# Side-chain substitutions in a minibinder against a bacterial HIT domain-containing protein

A leucine on a surface loop was the most distinctive residue of this site, with side chains from two binder helices gathered around it. It belonged to the target, a bacterial HIT domain-containing protein, and the binder was an 88-residue minibinder. All structures and effects described here came from computation, and none was measured in the laboratory.

Target sequence: MHNHASENYQCPICLAVEGVENGETMIKQTDIFFKDEQVMAFISSKFDKNGGHPLIVPIKHYENLYDLPTEIGARIFDLARQVALAVKETTHCDGITAMQNNEPAGDQHAFHYHFHIYPRYSGDELHSSILDTRVSSPEERVVLANSLRSYLEIRDK

Starting binder sequence: SSEFRKYFSSAEEFYDYVMSKDEDFLVELMEKDFARMRDFFEHALQELDNKIERKGDLELTEKFVELRELYHRIEDRAEERYGRGFRR

In silico complex, binder last:
Amino acid sequence: MHNHASENYQCPICLAVEGVENGETMIKQTDIFFKDEQVMAFISSKFDKNGGHPLIVPIKHYENLYDLPTEIGARIFDLARQVALAVKETTHCDGITAMQNNEPAGDQHAFHYHFHIYPRYSGDELHSSILDTRVSSPEERVVLANSLRSYLEIRDK
Amino acid sequence: SSEFRKYFSSAEEFYDYVMSKDEDFLVELMEKDFARMRDFFEHALQELDNKIERKGDLELTEKFVELRELYHRIEDRAEERYGRGFRR
Repeated sequence: MHNHASENYQCPICLAVEGVENGETMIKQTDIFFKDEQVMAFISSKFDKNGGHPLIVPIKHYENLYDLPTEIGARIFDLARQVALAVKETTHCDGITAMQNNEPAGDQHAFHYHFHIYPRYSGDELHSSILDTRVSSPEERVVLANSLRSYLEIRDK
Repeated sequence: SSEFRKYFSSAEEFYDYVMSKDEDFLVELMEKDFARMRDFFEHALQELDNKIERKGDLELTEKFVELRELYHRIEDRAEERYGRGFRR
């Protein structure tokens, strides 16, 4: 037993997948820069000292690593390669941290599997103080989303 | 629970408290007990962030933004009034 969401959990990521924009999710449709039948990628609502970062999620609700079907995990990993390269090109970061958290003790607080792609810079700290974290505006996020979308579309064509 | 829990049962209670106070009073508290003020603001902000991440909530998001901005504003005002020595 490793799932923590209640039976009636209103998942903010599922709401975004369904196209819903309301007070139960901070995700805007303009945050999304990739979506197909299996996976979706969008810009996180929170920016730190390094700015914003993408998240990659399954379309279907799988709470964590243990629930995720192998074929969906493979698809997420494949997209993560492409997104990481797009992040490097658009931000000129020095490196990438790719990570995924499981359960509250593992720092998972939204109970839908989500894979982070963080731009990193020499001498930074992966997790800034909460005092240095902010909720970004949709307008800030859409700029990064459009840049990543453009990069991915060029490579697809 | 922690030092925070001696005074407040939730981040929302802390928010209500600090928003009810004259800012000059908070600036004075910042000088008098910087470590506790920083710790309480960090605790409250982290609790709000966890709740917002778990389930989106516009009201909690507004409180998070307001609380974070208040912290930086009173810290800046304390530095302007007292210099940097209060950060010990």

In the starting model, binder helices 4 and 5 lay against that leucine, target L131, and its neighbours from S129 to V135. The end of helix 4 reached target H109, and the loop between the helices met target G23 and E24. Each round made one substitution in the parent sequence, meaning the best binder up to that point, and was judged against it.

Round 1. R68Q, in binder helix 5, increased predicted affinity. The arginine had hydrogen-bonded to the backbone of target L131 and T133 while lying against T133 and R134. Glutamine kept both bonds, added one to the I130 backbone and rested on L131 instead, although binder V65 lost touch with target V135. A shorter amide that can both donate and accept hydrogen bonds probably matched this stretch of backbone better. R68Q was carried forward.

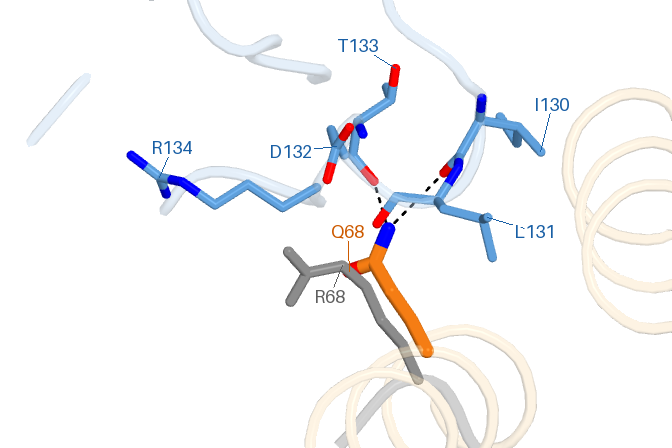
R68Q is shown beside target residues I130 to R134, with the old side chain in gray, the new one in orange and the target's residues in blue. Here and below, any dashes link polar atoms that lie close in one sampled model; the text follows the consensus of the predictions, so the two can differ.

Round 2. The predicted effect of Q68Y, at the same position, was negative. Tyrosine touched target L131, T133 and R134, and binder Q46 gained contact with target I130, but all of the glutamine's hydrogen bonds to the backbone disappeared. The extra surface apparently could not make up for them.

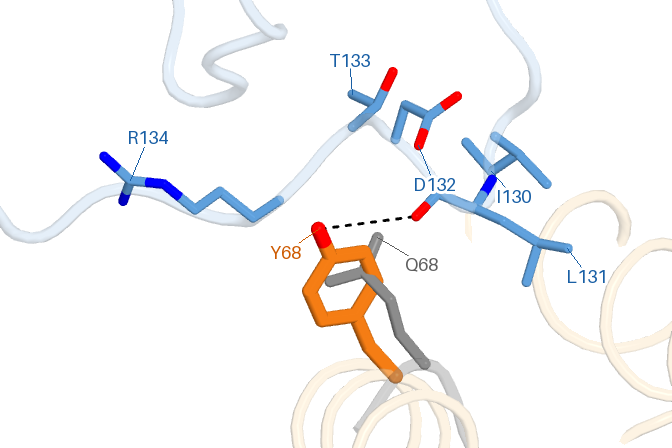
Q68Y is shown with target residues I130 to R134.

Round 3. With R54N, at the end of binder helix 4, predicted affinity decreased. R54 had used its backbone to hydrogen-bond with target Y9 and the H109 backbone, and had leaned on F111. Asparagine left only a bond to the H109 backbone. The long arginine side chain may have helped hold the helix end where its backbone could make those bonds.

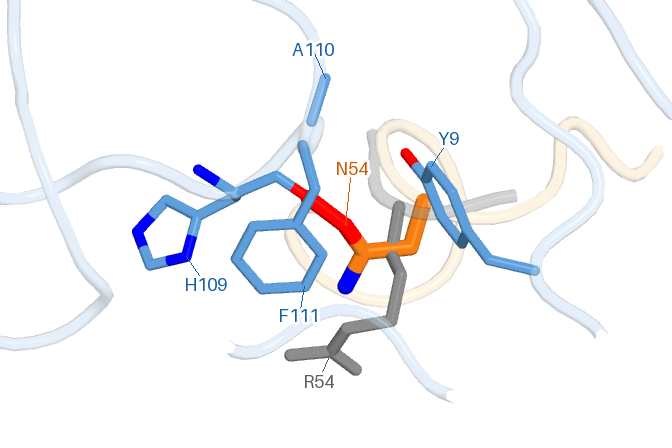
R54N is shown with target Y9, H109, A110 and F111.

Round 4. E62K, in binder helix 5, had a positive predicted effect. Neither residue made steady contact with the target, so the contacts did not explain the gain. Reversing the charge may have altered longer-range electrostatics or interactions within the binder. E62K joined R68Q in the parent sequence.

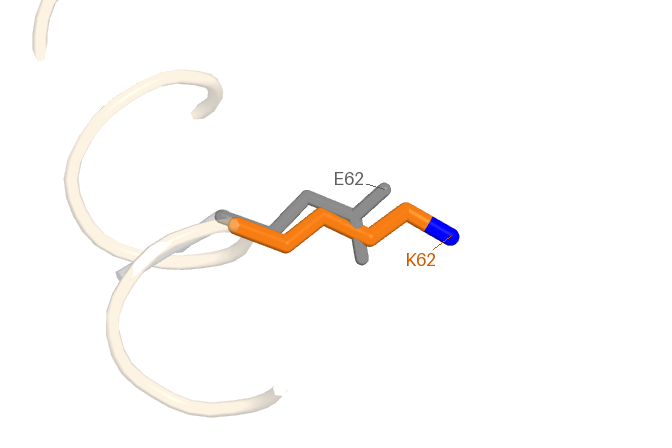
E62K is shown with no target residue close enough to be drawn.

Round 5. Predicted affinity fell with E42S in binder helix 4. Glutamate had hydrogen-bonded to target S129 and lain along I130 and L131, whereas serine only grazed the latter two. Binder H72 also stopped resting against target L131. Serine was probably too short to supply either the polar tip or the carbon stem that had covered this loop.

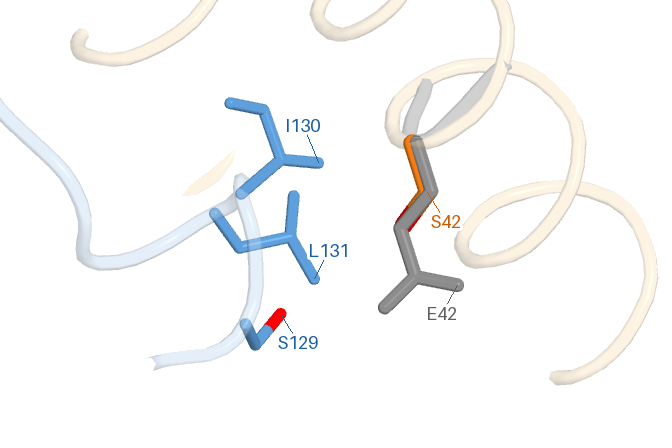
E42S is shown with target S129, I130 and L131.

Round 6. H72W, in binder helix 5, decreased predicted affinity sharply. Like histidine, tryptophan touched target L131 and hydrogen-bonded to its backbone, and binder Q68 even gained contact with target R134. The contacts did not account for the loss, though the larger ring may have been hard to accommodate.

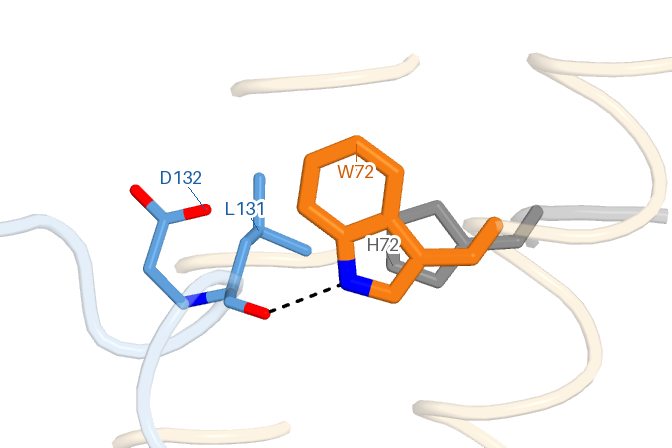
H72W is shown with target L131 and D132.

Round 7. For T61W, earlier in binder helix 5, the predicted effect was negative. Threonine had sat against target V135, and tryptophan kept that contact while also reaching M26. Its bulk perhaps carried a cost in fit that outweighed the added hydrophobic contact.

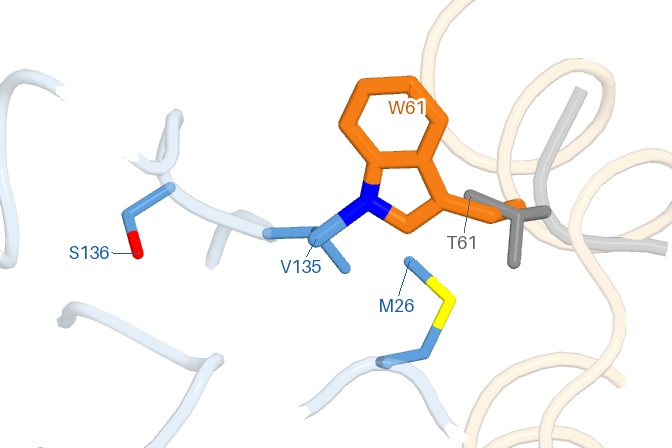
T61W is shown with target M26, V135 and S136.

Round 8. G56Q, in the binder loop between the two helices, caused a large decrease in predicted affinity. Glutamine spread over target G23 through M26, but the backbone hydrogen bonds from binder G56 to target E24 and from binder D57 to target G23 were lost. Binder F64 also came away from target V135. Glycine permits backbone angles that other residues disfavor, and the loop probably needed that freedom to pair with the target's backbone.

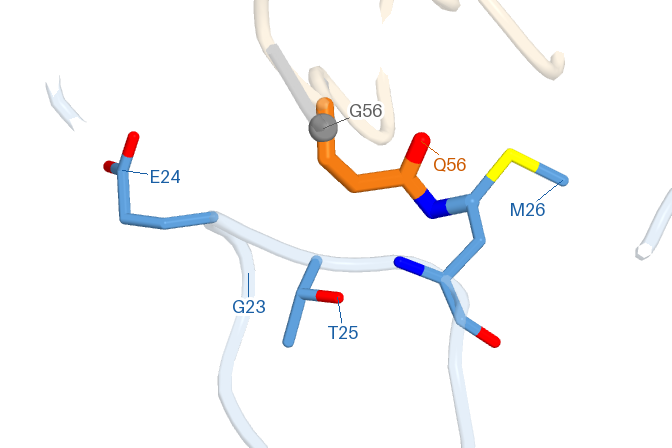
G56Q is shown with target G23, E24, T25 and M26.

Round 9. The predicted effect of E53L, near the end of binder helix 4, was strongly negative. Glutamate had rested against target H109 and A110. The leucine variant could not be placed reliably on the target, so there were no new contacts to interpret. A branched hydrocarbon may have been a poor replacement for a charged group here.

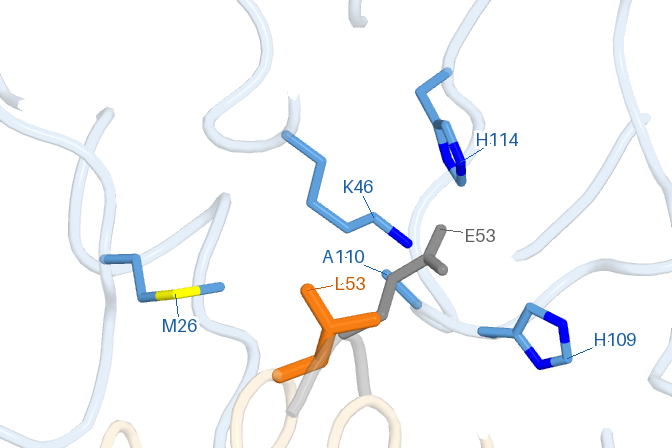
E53L is shown with target M26, K46, H109, A110 and H114.

Round 10. E53Y lowered predicted affinity greatly. Tyrosine touched target M26 and A110, giving up glutamate's contact with H109. Binder N50 also lost H109, and binder R54 lost its backbone hydrogen bonds to target Y9 and H109. The large ring seemed to have dislodged the end of the helix.

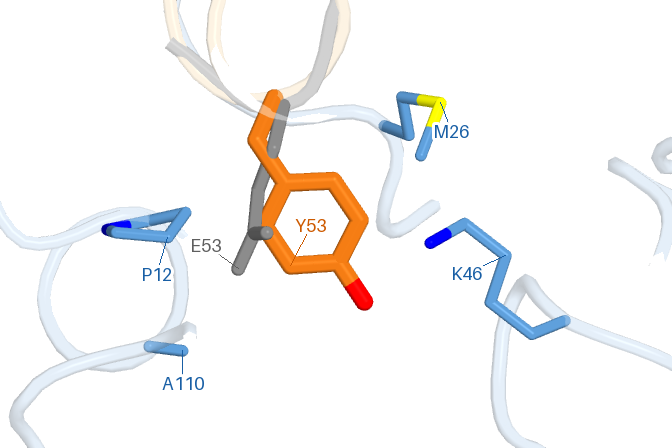
E53Y is shown with target P12, M26, K46 and A110, with the old binder laid onto the new pose.

Round 11. F64Y, in binder helix 5, had a strongly negative predicted effect. Phenylalanine had bridged target I130 and V135, but tyrosine retained only V135, and binder L45 lost contact with target L131. The sole chemical difference was a hydroxyl, which probably found neither room nor a hydrogen-bond partner in this hydrophobic patch.

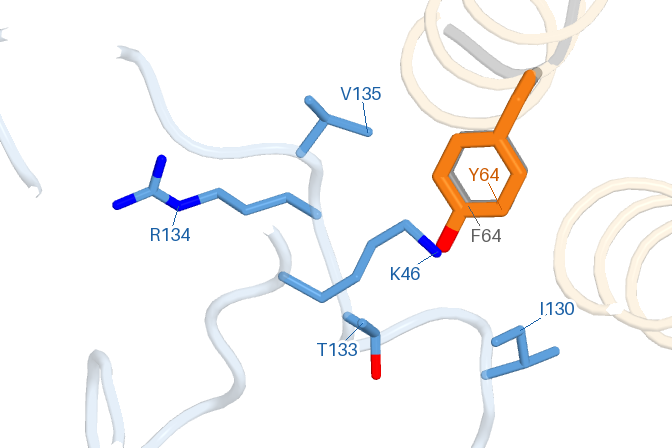
F64Y is shown with target K46, I130, T133, R134 and V135.

Round 12. Predicted affinity rose with D49F in binder helix 4. Aspartate had formed a salt bridge with target K46 and touched I130. Phenylalanine gave up the charge pair but lay against K46, I130, T133 and V135. Binder Q46 also gained contact with target I130, while binder E53 drew back from target H109. Covering this largely nonpolar surface was apparently worth more than the salt bridge. D49F was carried forward with R68Q and E62K.

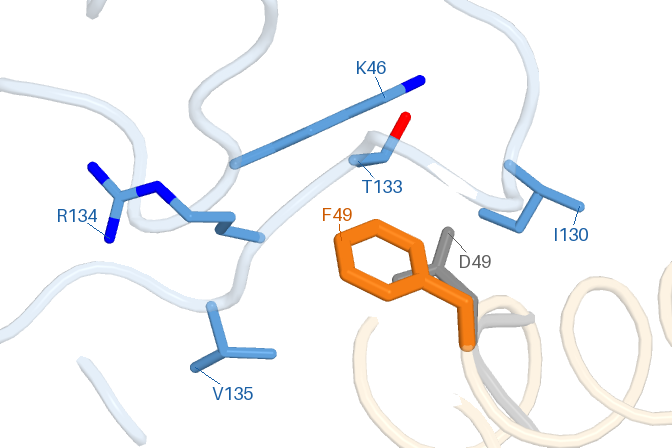
D49F is shown with target K46, I130, T133, R134 and V135.

Round 13. E53Q brought a steep decrease in predicted affinity. In the parent sequence, glutamate now only brushed target P12, K46, H109 and A110, yet the glutamine variant yielded no dependable model of the complex. Since the two side chains are similar in size, the negative charge probably mattered, perhaps through attraction to target K46.

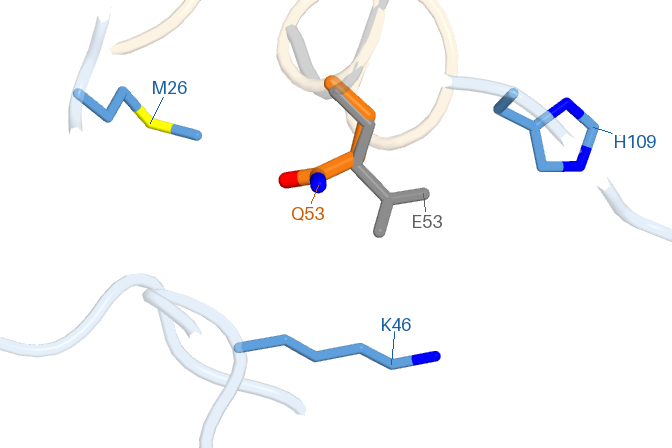
E53Q is shown with target M26, K46 and H109, with the variant laid onto the earlier design's pose.

Round 14. With L45K, in binder helix 4, the predicted effect was strongly negative. Leucine had nestled against target I130 and L131. Lysine kept I130 and hydrogen-bonded to the I130 and T133 backbone, but binder Q68 lost its bonds to target I130 and L131, and binder F49 lost target T133. New contacts from binder F64 and Q68 to target R134 did not compensate. The lysine likely competed with Q68 while bringing a charge into a hydrophobic cluster.

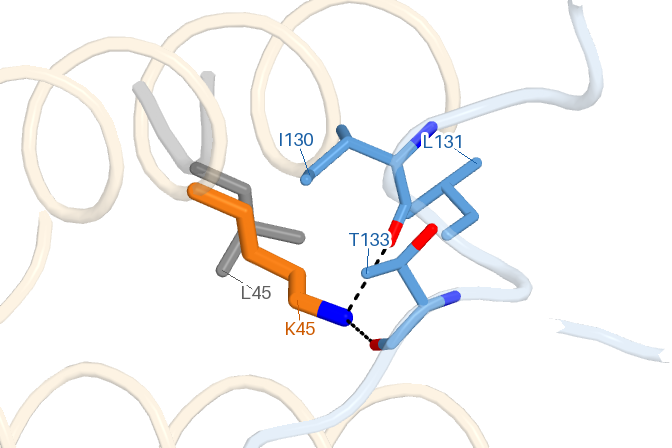
L45K is shown with target I130, L131 and T133.

Round 15. H72Y, in binder helix 5, decreased predicted affinity. Tyrosine preserved histidine's interactions with target L131 and added a hydrogen bond to D132. However, binder Q68 lost its bond to the target I130 backbone and no longer rested on L131. Together with H72W, this suggested that rings larger than histidine fitted poorly one helical turn from Q68.

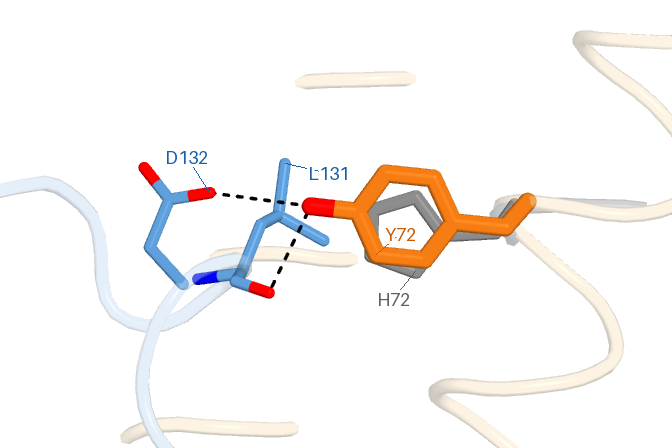
H72Y is shown with target L131 and D132.

Round 16. Predicted affinity dropped markedly with E53D. Aspartate kept the negative charge and sat against target H109, which glutamate had only skimmed, so lost contact was no clear explanation. Taken with the leucine, tyrosine and glutamine variants, the result suggested that this position needed both the charge and the length of glutamate.

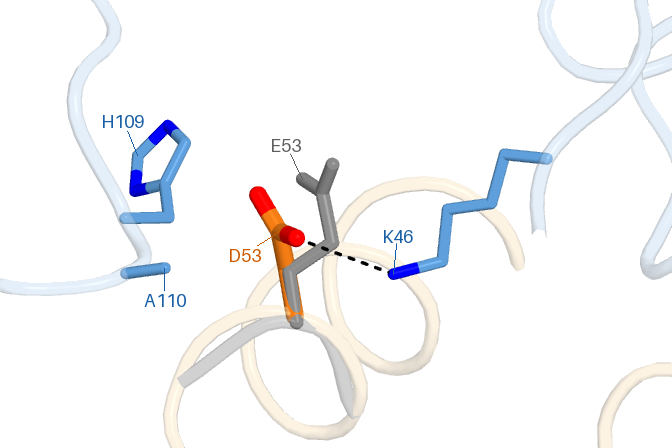
E53D is shown with target K46, H109 and A110.

Round 17. Y71F, in binder helix 5, left predicted affinity essentially unchanged. Both rings rested against target L131, so the hydroxyl appeared to contribute little. The parent sequence kept its tyrosine.

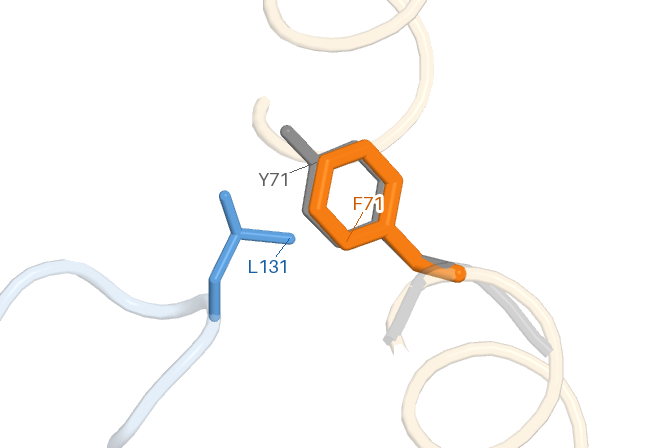
Y71F is shown with target L131.

The best design overall combined D49F, E62K and R68Q. Its interface was modelled with confidence, and its predicted affinity was far higher than that of the starting binder.

Final binder sequence: SSEFRKYFSSAEEFYDYVMSKDEDFLVELMEKDFARMRDFFEHALQELFNKIERKGDLELTKKFVELQELYHRIEDRAEERYGRGFRR

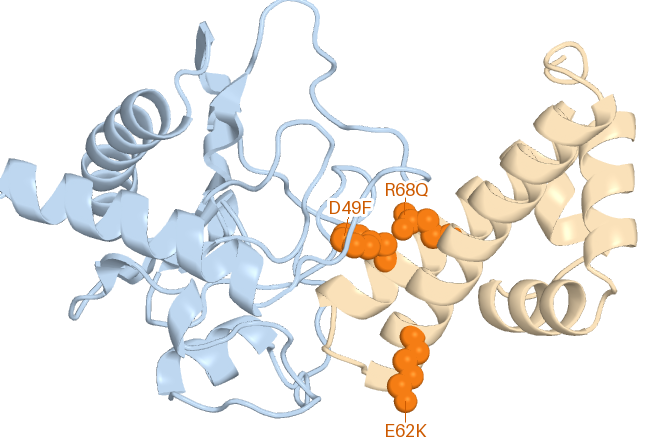
The whole final complex is shown with the target in pale blue, the binder in pale orange and the side chains that differ from the start as orange spheres.

Against this target, the predictions favored a close hydrophobic fit over target I130, L131 and V135, supplied by binder L45, F49 and F64 and by either tyrosine or phenylalanine at 71. Around that patch they favored polar side chains of particular sizes: glutamine at binder position 68 to bond with the target's backbone, histidine at 72 and the reach of glutamate at 42. Near the turn between the binder helices, they preferred glutamate at 53 despite its light contacts, arginine at 54 against target F111, and glycine at 56 for backbone pairing. Lysine was preferred to glutamate at binder position 62, without steady contact.

The predictions argued against a charge at binder position 45, a hydroxyl on the ring at 64, bulkier aromatic residues at 61, 68 and 72, and every replacement tried at 53. Added contacts were generally disfavored when they came at the expense of existing hydrogen bonds to the target's backbone.